# Substitutions in a minibinder against a flavin reductase family protein

The target was a flavin reductase family protein from Solirubrobacterales.

Target sequence: MTAENAHDTPLRPLEPSAFRDVIGHFASGVTVITTALDGALHGTTASAVSSLSLEPPMLLIAMNRSSATGQAVLRSGAFAVNILGEGDDELARRFAAKGDDKFDGVGVEIGDHGQPLLVDALAQLVCRVTQQVEAATHVVFFAAVHEATARPGAPLAYYRGKFGRLSFD

Starting minibinder: SSEELEQWLLFQYDQLSRPIMRGLAAAWQRGEATQEVIEEYIRRLDRLLEFLQELLEEALAAEEANQ

A model of the two together, with the target as the first chain:
């Protein structure tokens, strides 16, 4: 009924909810994609992630064709999304770096479809690819979310070149 | 350092790509995510990456000029 009175409603650019929504996109949690292929574990910081549907639960990711983890997902058909928590900045750096030792000393549990789950992460989403589309420089994976777990805590934030934490009032 | 700037690029790309990815998700939800539409969203991701790479190159050049 009152949608026509936008300047009298909280649709103003100064509204804290609109501002927090925008800031959330720049200070969103750090994510790591993990998968397993032929007995080897692969993982990297997420490249372009979005929720896709709540019912059924689905998400999508886009990964550069040059990504070894993305190539492993193409073949395995399964991956996990690990949302990092406060205190996980070393995990974030480890999976953002290049190298073959990313999983050395990292606590891992194996998901129902073989995905490595980072046990120290704030949350884990166990995903199976339902569709993949090779599109120019990237592969886009559309996936069903089969399990989602989270523990209490704050997400790890990356903002203005630094790791930090989000505060909520 | 060069490593810190490269990690900056990666994390900025991840954060700034999310509205583009939400646009693609919305197109898929409407049944409109054809190959051509998906490629258009990927081109937007590539333009974002190119922009961030230009900023990285400017930052590295500025560091050299101050030495």
């Amino acid at each position: 009924m009152t949608a026509e009175n936008a300047h009298d409603t909280p649709l103003r650019p100064l509204e804290p909810s609109a501002f927090r929504d925008v800031i959330g996109h720049f200070a969103s949690g750090v994510t790591v994609i993990t998968t397993a292929l032929d007995g080897a574990l692969h993982g990297t910081t997420a490249s372009a992630v979005s929720s896709l549907s709540l019912e059924p639960p689905m998400l999508l990711i886009a990964m550069n064709r040059s990504s070894a983890t993305g190539q492993a997902v193409l073949r395995s058909g399964a991956f996990a999304v690990n949302i990092l928590g406060e205190g996980d900045d070393e995990l974030a750096r480890r999976f953002a770096a290049k190298g073959d030792d990313k999983f050395d000393g990292v606590g891992v549990e194996i998901g129902d479809h073989g995905q490595p789950l980072l046990v120290d992460a704030l949350a884990q989403l166990v995903c199976r690819v339902t569709q993949q589309v090779e599109a120019a420089t990237h592969v886009v994976f559309f996936a069903a979310v089969h399990e989602a777990t989270a523990r209490p805590g704050a997400p790890l934030a990356y903002y203005r070149g630094k790791f930090g934490r989000l505060s909520f009032d | 350092s060069s490593e810190e700037l490269e990690q900056w690029l990666l994390f900025q790309y991840d954060q700034l790509s999310r509205p583009i990815m939400r646009g693609l998700a919305a197109a898929w939800q409407r049944g409109e995510a054809t190959q051509e539409v998906i490629e258009e969203y990927i081109r937007r991701l590539d333009r974002l990456l190119e922009f961030l790479q230009e900023l990285l190159e400017e930052a590295l050049a500025a560091e050299e000029a101050n030495q």

All structures and binding effects described here were computed, and would need testing at the bench.

## 1. M21E

With M21E in place, predicted binding was far weaker than for the starting design, which remained the template. Met21, on binder helix 1, had rested against the target's Ala48, Leu60, Ile61 and Ala62. The mutant could not be placed reliably on the target, plausibly because burying a carboxylate on this nonpolar patch costs too much.

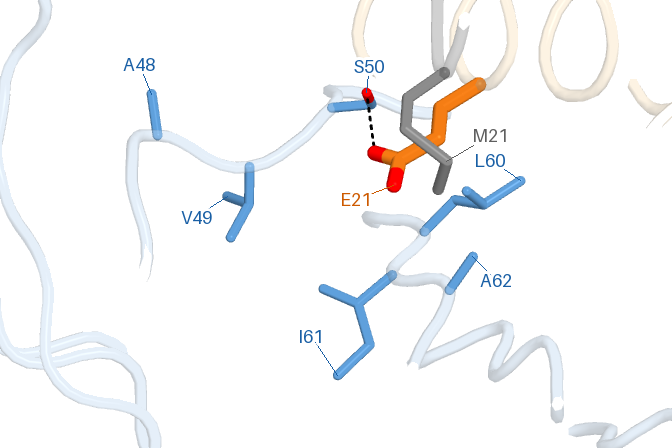
M21E near target Ala48, Leu60, Ile61 and Ala62, with the old side chain gray, the new one orange and target residues blue. These views use one predicted model apiece and draw its polar contacts as dashes; some don't hold up in repeat predictions, and the text doesn't count them.

## 2. W8D

With W8D, the binder was predicted to hold the target more tightly. Trp8, on helix 1, had only brushed the target's Tyr158 and Gly161, whereas aspartate formed a salt bridge with its Arg93. Binder Gln7 also gained a hydrogen bond to that arginine. Trading an underused ring for a complementary charge likely explained the gain, and this mutant became the template.

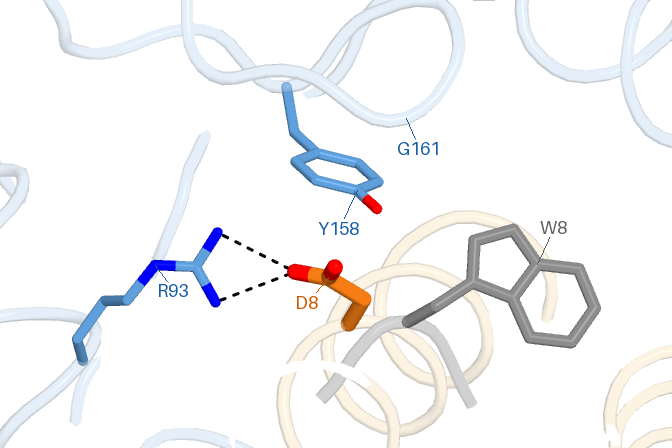
W8D with target Arg93, Tyr158 and Gly161.

## 3. I38N

The I38N mutant's computed affinity sank far below the template's. On helix 2, Ile38 had covered the target's Val133 and Phe142, and asparagine kept only the valine contact. A polar amide was presumably a poor partner for these hydrophobic strand residues, and isoleucine stayed.

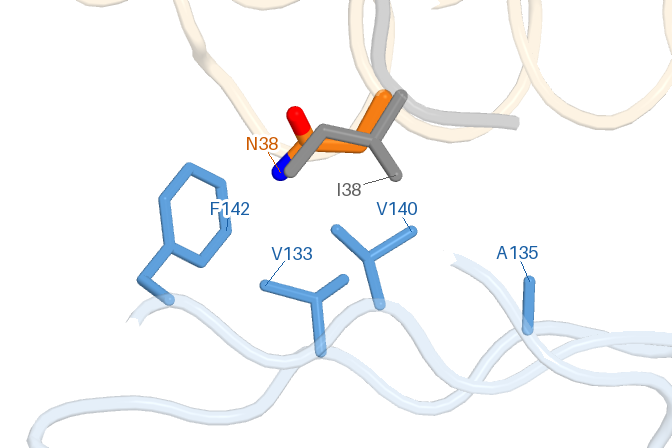
I38N with target Val133, Ala135, Val140 and Phe142.

## 4. L52S

The binder bearing L52S underperformed the template in the predictions and was dropped. Its Leu52, on helix 2, had merely grazed target Arg20, and serine made no lasting contact. So small a change hardly explained the result; leucine may have helped support the binder's own fold.

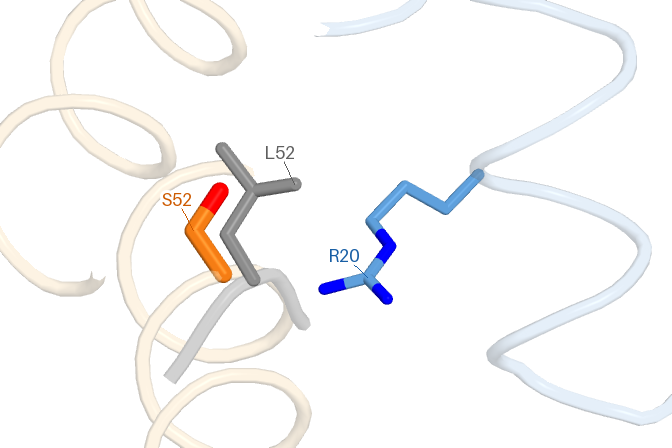
L52S beside target Arg20.

## 5. L55F

Introducing L55F left predicted binding about steady, and the template was unchanged. Both side chains reached from helix 2 to the target's Pro16, Ser17 and Arg20, so the larger ring apparently found nothing extra to grip.

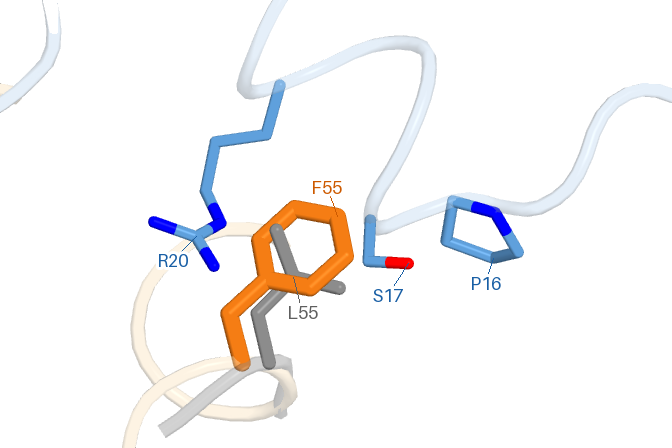
L55F with target Pro16, Ser17 and Arg20.

## 6. D14Q

With D14Q in place, modelled binding was stronger than for the template. Asp14, on helix 1, had made only glancing contacts around target Thr31 and Thr45. Glutamine hydrogen-bonded to the backbone of both and to the Thr31 side chain, probably because it is longer and, unlike aspartate, can donate hydrogen bonds. The substitution was carried forward.

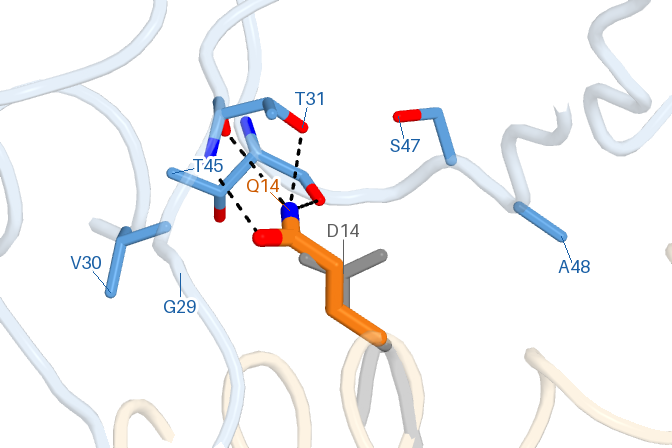
D14Q with target Thr31, Thr45, Ser47 and Ala48.

## 7. L10A

With L10A, the binder was predicted to bind about as tightly as the template. Leu10, on helix 1, had touched target Ala46 and Ala96; alanine sat against Thr45 and Ala46. Binder Tyr13 gained a hydrogen bond to target His138, perhaps offsetting the lost bulk. The substitution was not adopted here.

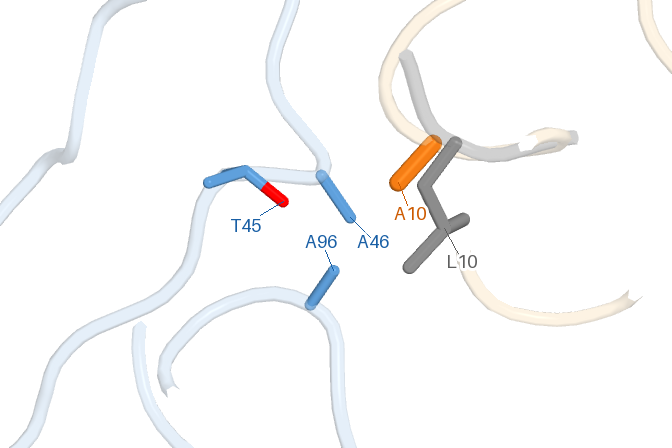
L10A with target Thr45, Ala46 and Ala96.

## 8. I42A

The I42A mutant's expected affinity stayed roughly level, leaving the template as it was. Ile42, on helix 2, had lain against target His138 and Val140, while alanine touched Ala135. Binder Ile38 picked up the Val140 contact, which may have compensated.

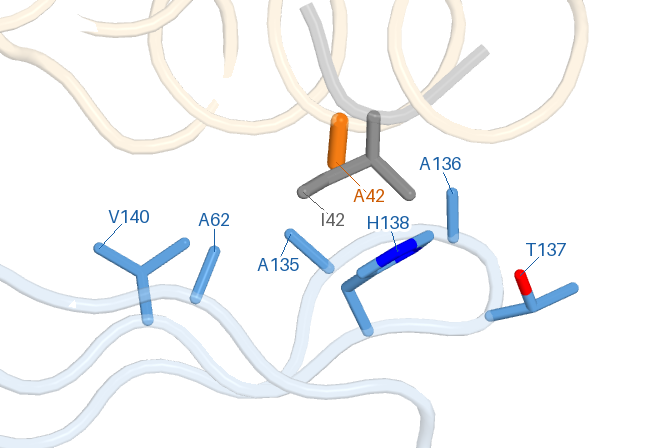
I42A with target Ala135, His138 and Val140.

## 9. E39L/F51W/L52V

The binder bearing E39L/F51W/L52V fell far short of the template in predicted binding and was discarded. Along helix 2, Leu39 largely lost the glutamate's packing against target Ala135, the ring at 51 moved from target Pro16 and Arg20 to Phe19, and Val52 had no stable partner on the target. The bridge from binder Asp8 to target Arg93 also disappeared. No single substitution could be blamed.

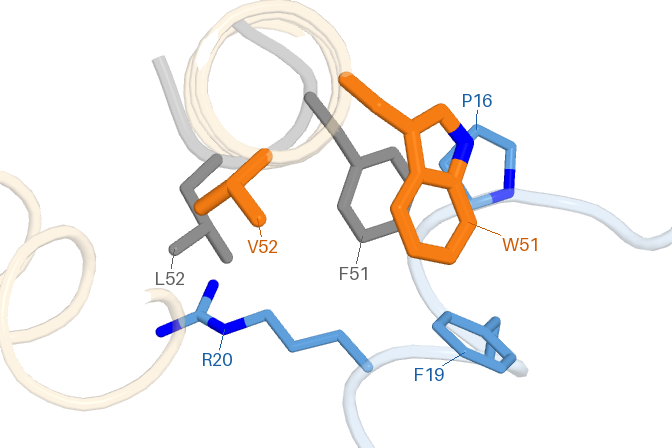
F51W and L52V with target Pro16, Phe19 and Arg20.

## 10. F11E/Q29Y/I42L

Introducing F11E/Q29Y/I42L gave much looser computed binding, and the template stood. On helix 1, Phe11 had nestled among the target's Val30, Thr45, Ala92, Arg93, Ala96, Tyr158 and Phe163; glutamate retained only Val30 and Tyr158. Tyr29 lost the glutamine's hydrogen bond to the backbone of target Leu52, while Leu42 kept the isoleucine's contacts. Putting a charge in the largely nonpolar site of Phe11 seemed the likeliest cause, though it was not tested alone.

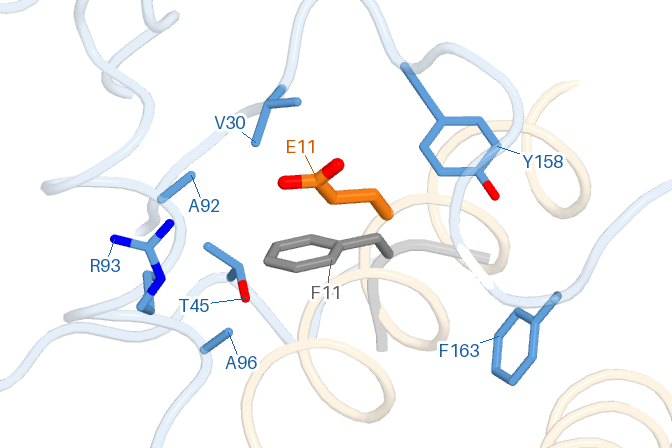
F11E with target Val30, Thr45, Ala92, Arg93, Ala96, Tyr158 and Phe163.

## 11. L10A/I42A/L55E

With L10A/I42A/L55E in place, predicted binding was stronger, and all three entered the template. Glu55 exchanged the leucine's packing for a salt bridge with target Arg20. Ala10 fitted against target Thr45, Ala46 and Ala96, and Ala42 against target Ala135. Since each alanine had been neutral alone, the charge pair was an attractive explanation, but the substitutions may have worked together.

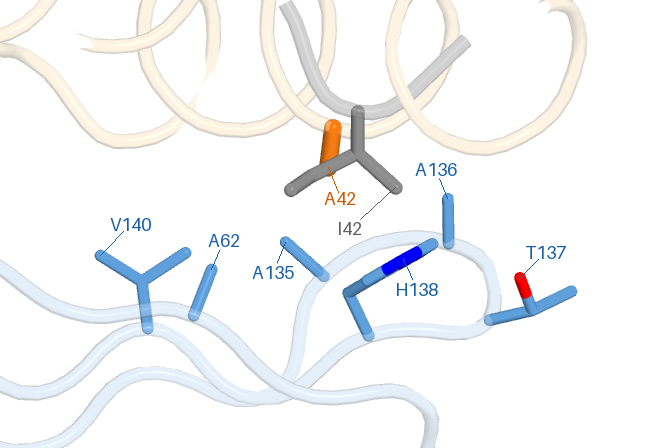
I42A, one of the three substitutions, with target Ala135, His138 and Val140.

## 12. M21W

With M21W, the binder was predicted to bind far less tightly, so methionine stayed. Tryptophan still met target Ala48, Leu60 and Ala62, swapping Ile61 for Val140. However, binder Tyr13 and Ser17 lost contact with target Ala48, and binder Ala25 with target Leu52. The rigid indole may have propped helix 1 away from a surface that flexible methionine could follow.

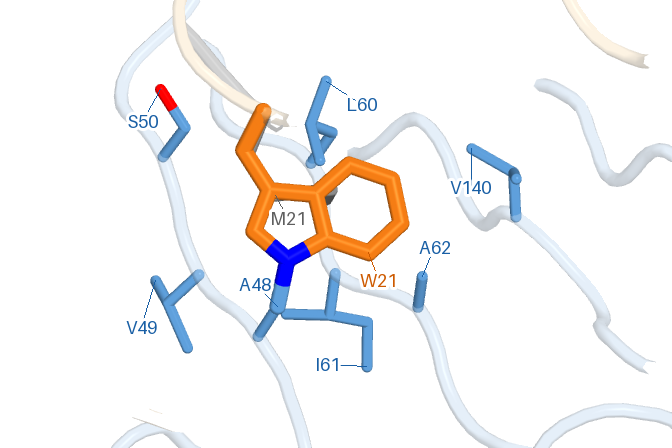
M21W with target Ala48, Leu60, Ile61, Ala62 and Val140.

## 13. Q15I

The I15-bearing mutant, Q15I, sank below the template in computed affinity and was not kept. Gln15, on helix 1, had hydrogen-bonded to the backbone of target Phe26 and Tyr158; isoleucine instead leaned on Ser28 and Tyr158. Binder Asp8 lost its bridge to target Arg93, suggesting that the branched side chain disturbed the seating of the helix.

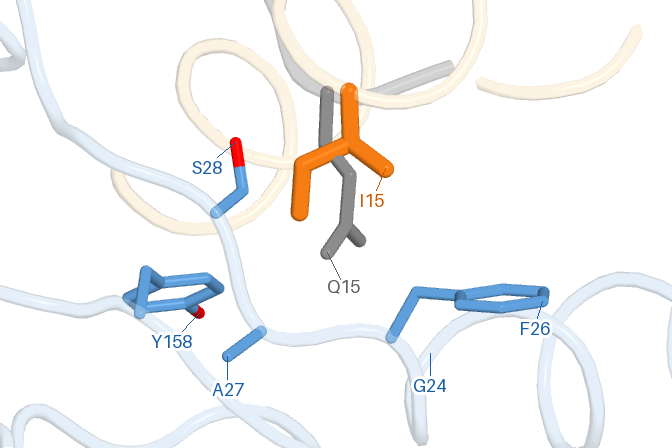
Q15I with target Phe26, Ser28 and Tyr158.

## 14. S2G

The binder bearing S2G performed like the template in the predictions, and serine was retained. At this exposed-looking start of helix 1, neither residue made a persistent contact with the target, so there was presumably little to gain or lose.

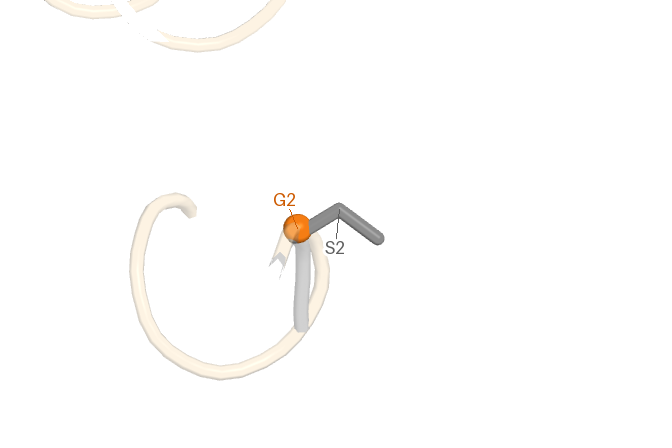
S2G, with no target residue near enough to draw.

## 15. Q7E/Q12L/Q15A

Introducing Q7E/Q12L/Q15A loosened modelled binding, and the mutant was set aside. All three helix 1 positions gave up hydrogen bonds to the target: 7 to Arg93, 12 to Arg20, and 15 to the backbone of Phe26 and Tyr158. Glu7 stayed against Arg93 without forming a salt bridge, and binder Asp8 lost its own. This mutant could not show which substitution mattered.

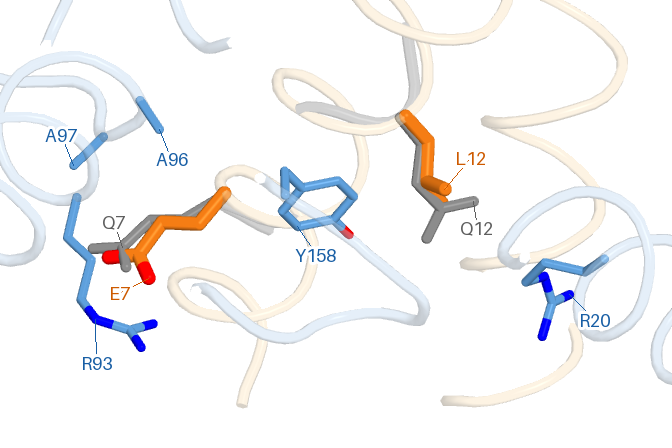
Q7E and Q12L with target Arg20, Arg93, Ala96 and Tyr158.

## 16. D46E

With D46E in place, predicted binding was about the same, and the template kept aspartate. From helix 2, Asp46 had hydrogen-bonded to target Thr137 and His138, whereas glutamate simply rested against Thr137. Those bonds seemed to contribute little, perhaps because water could replace them.

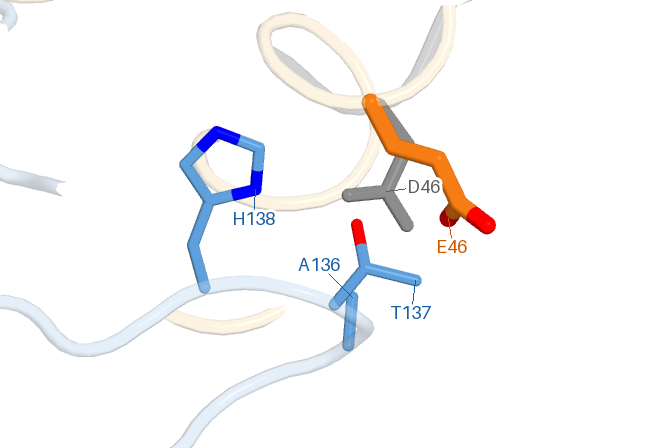
D46E with target Ala136, Thr137 and His138.

## 17. Q15A

With Q15A, the binder was expected to bind about as tightly as the template, which kept glutamine. Alanine lost the backbone hydrogen bonds and only skimmed target Ser28 and Tyr158, but the bridge from binder Asp8 to target Arg93 survived. The Q15I penalty therefore probably came from shape, and that of mutant 15 from Q7E, Q12L or the combination.

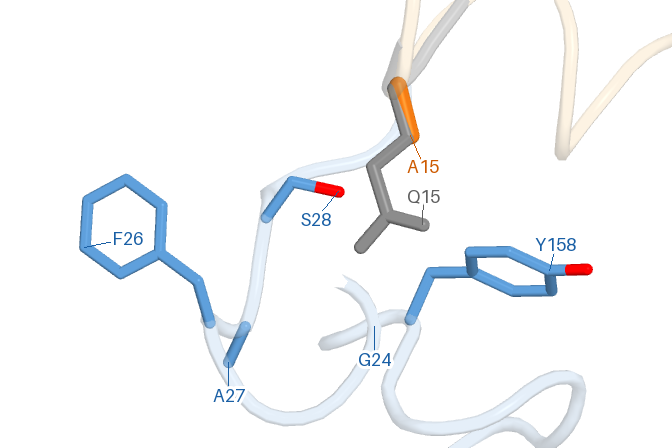
Q15A with target Phe26, Ser28 and Tyr158.

## 18. D46S

The D46S mutant's computed affinity stayed about level, and it was not carried forward. Serine kept a hydrogen bond to the side chain of target Thr137, but lost those to its backbone and to His138. Together with D46E, this suggested that neither charge nor exact length mattered much here.

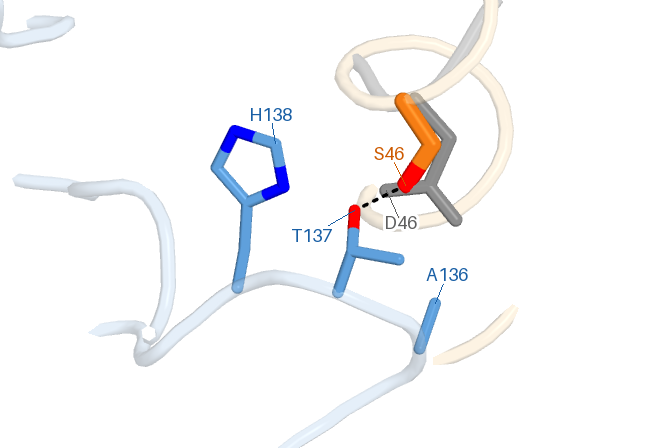
D46S with target Ala136, Thr137 and His138.

## The best design and what the predictions favored

The best design carried W8D/L10A/D14Q/I42A/L55E. It was predicted to bind far better than the start, with a confidently modelled interface.

Final sequence: SSEELEQDLAFQYQQLSRPIMRGLAAAWQRGEATQEVIEEYARRLDRLLEFLQEELEEALAAEEANQ

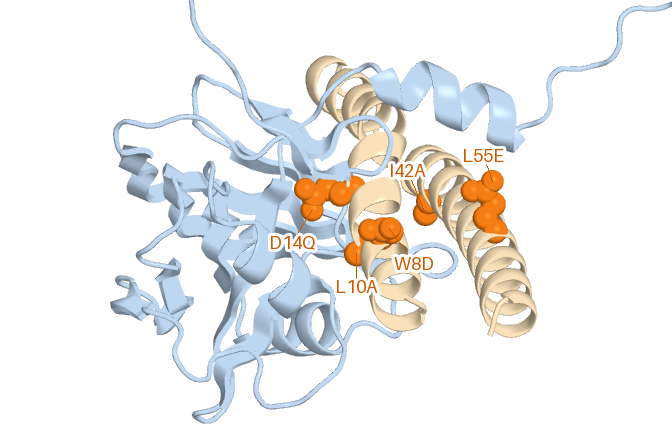
The final complex, with the target pale blue, the binder pale orange and side chains that differ from the start as orange spheres.

The predictions favored well-fitted hydrophobic anchors on the binder: a flexible methionine at 21 against target Ala48, Leu60, Ile61 and Ala62, isoleucine at 38 against target Val133 and Phe142, and probably phenylalanine at 11 beside target Tyr158 and Phe163. Binder Trp28 covered target Leu52, Met58 and Phe142, but was never varied.

Around these anchors, they favored matched polar groups: aspartate at 8 for target Arg93, glutamine at 14 for target Thr31 and Thr45, and glutamate at 55 for target Arg20, the last tested only alongside alanines at 10 and 42. Binder positions 2 and 46 tolerated the substitutions tried, and 15 accepted alanine.

They disfavored a carboxylate or a bulky ring at binder position 21, a polar amide at 38, isoleucine at 15 and serine at 52. Every mutant that lost the salt bridge to target Arg93 also had weaker predicted binding, so that pairing appeared worth protecting.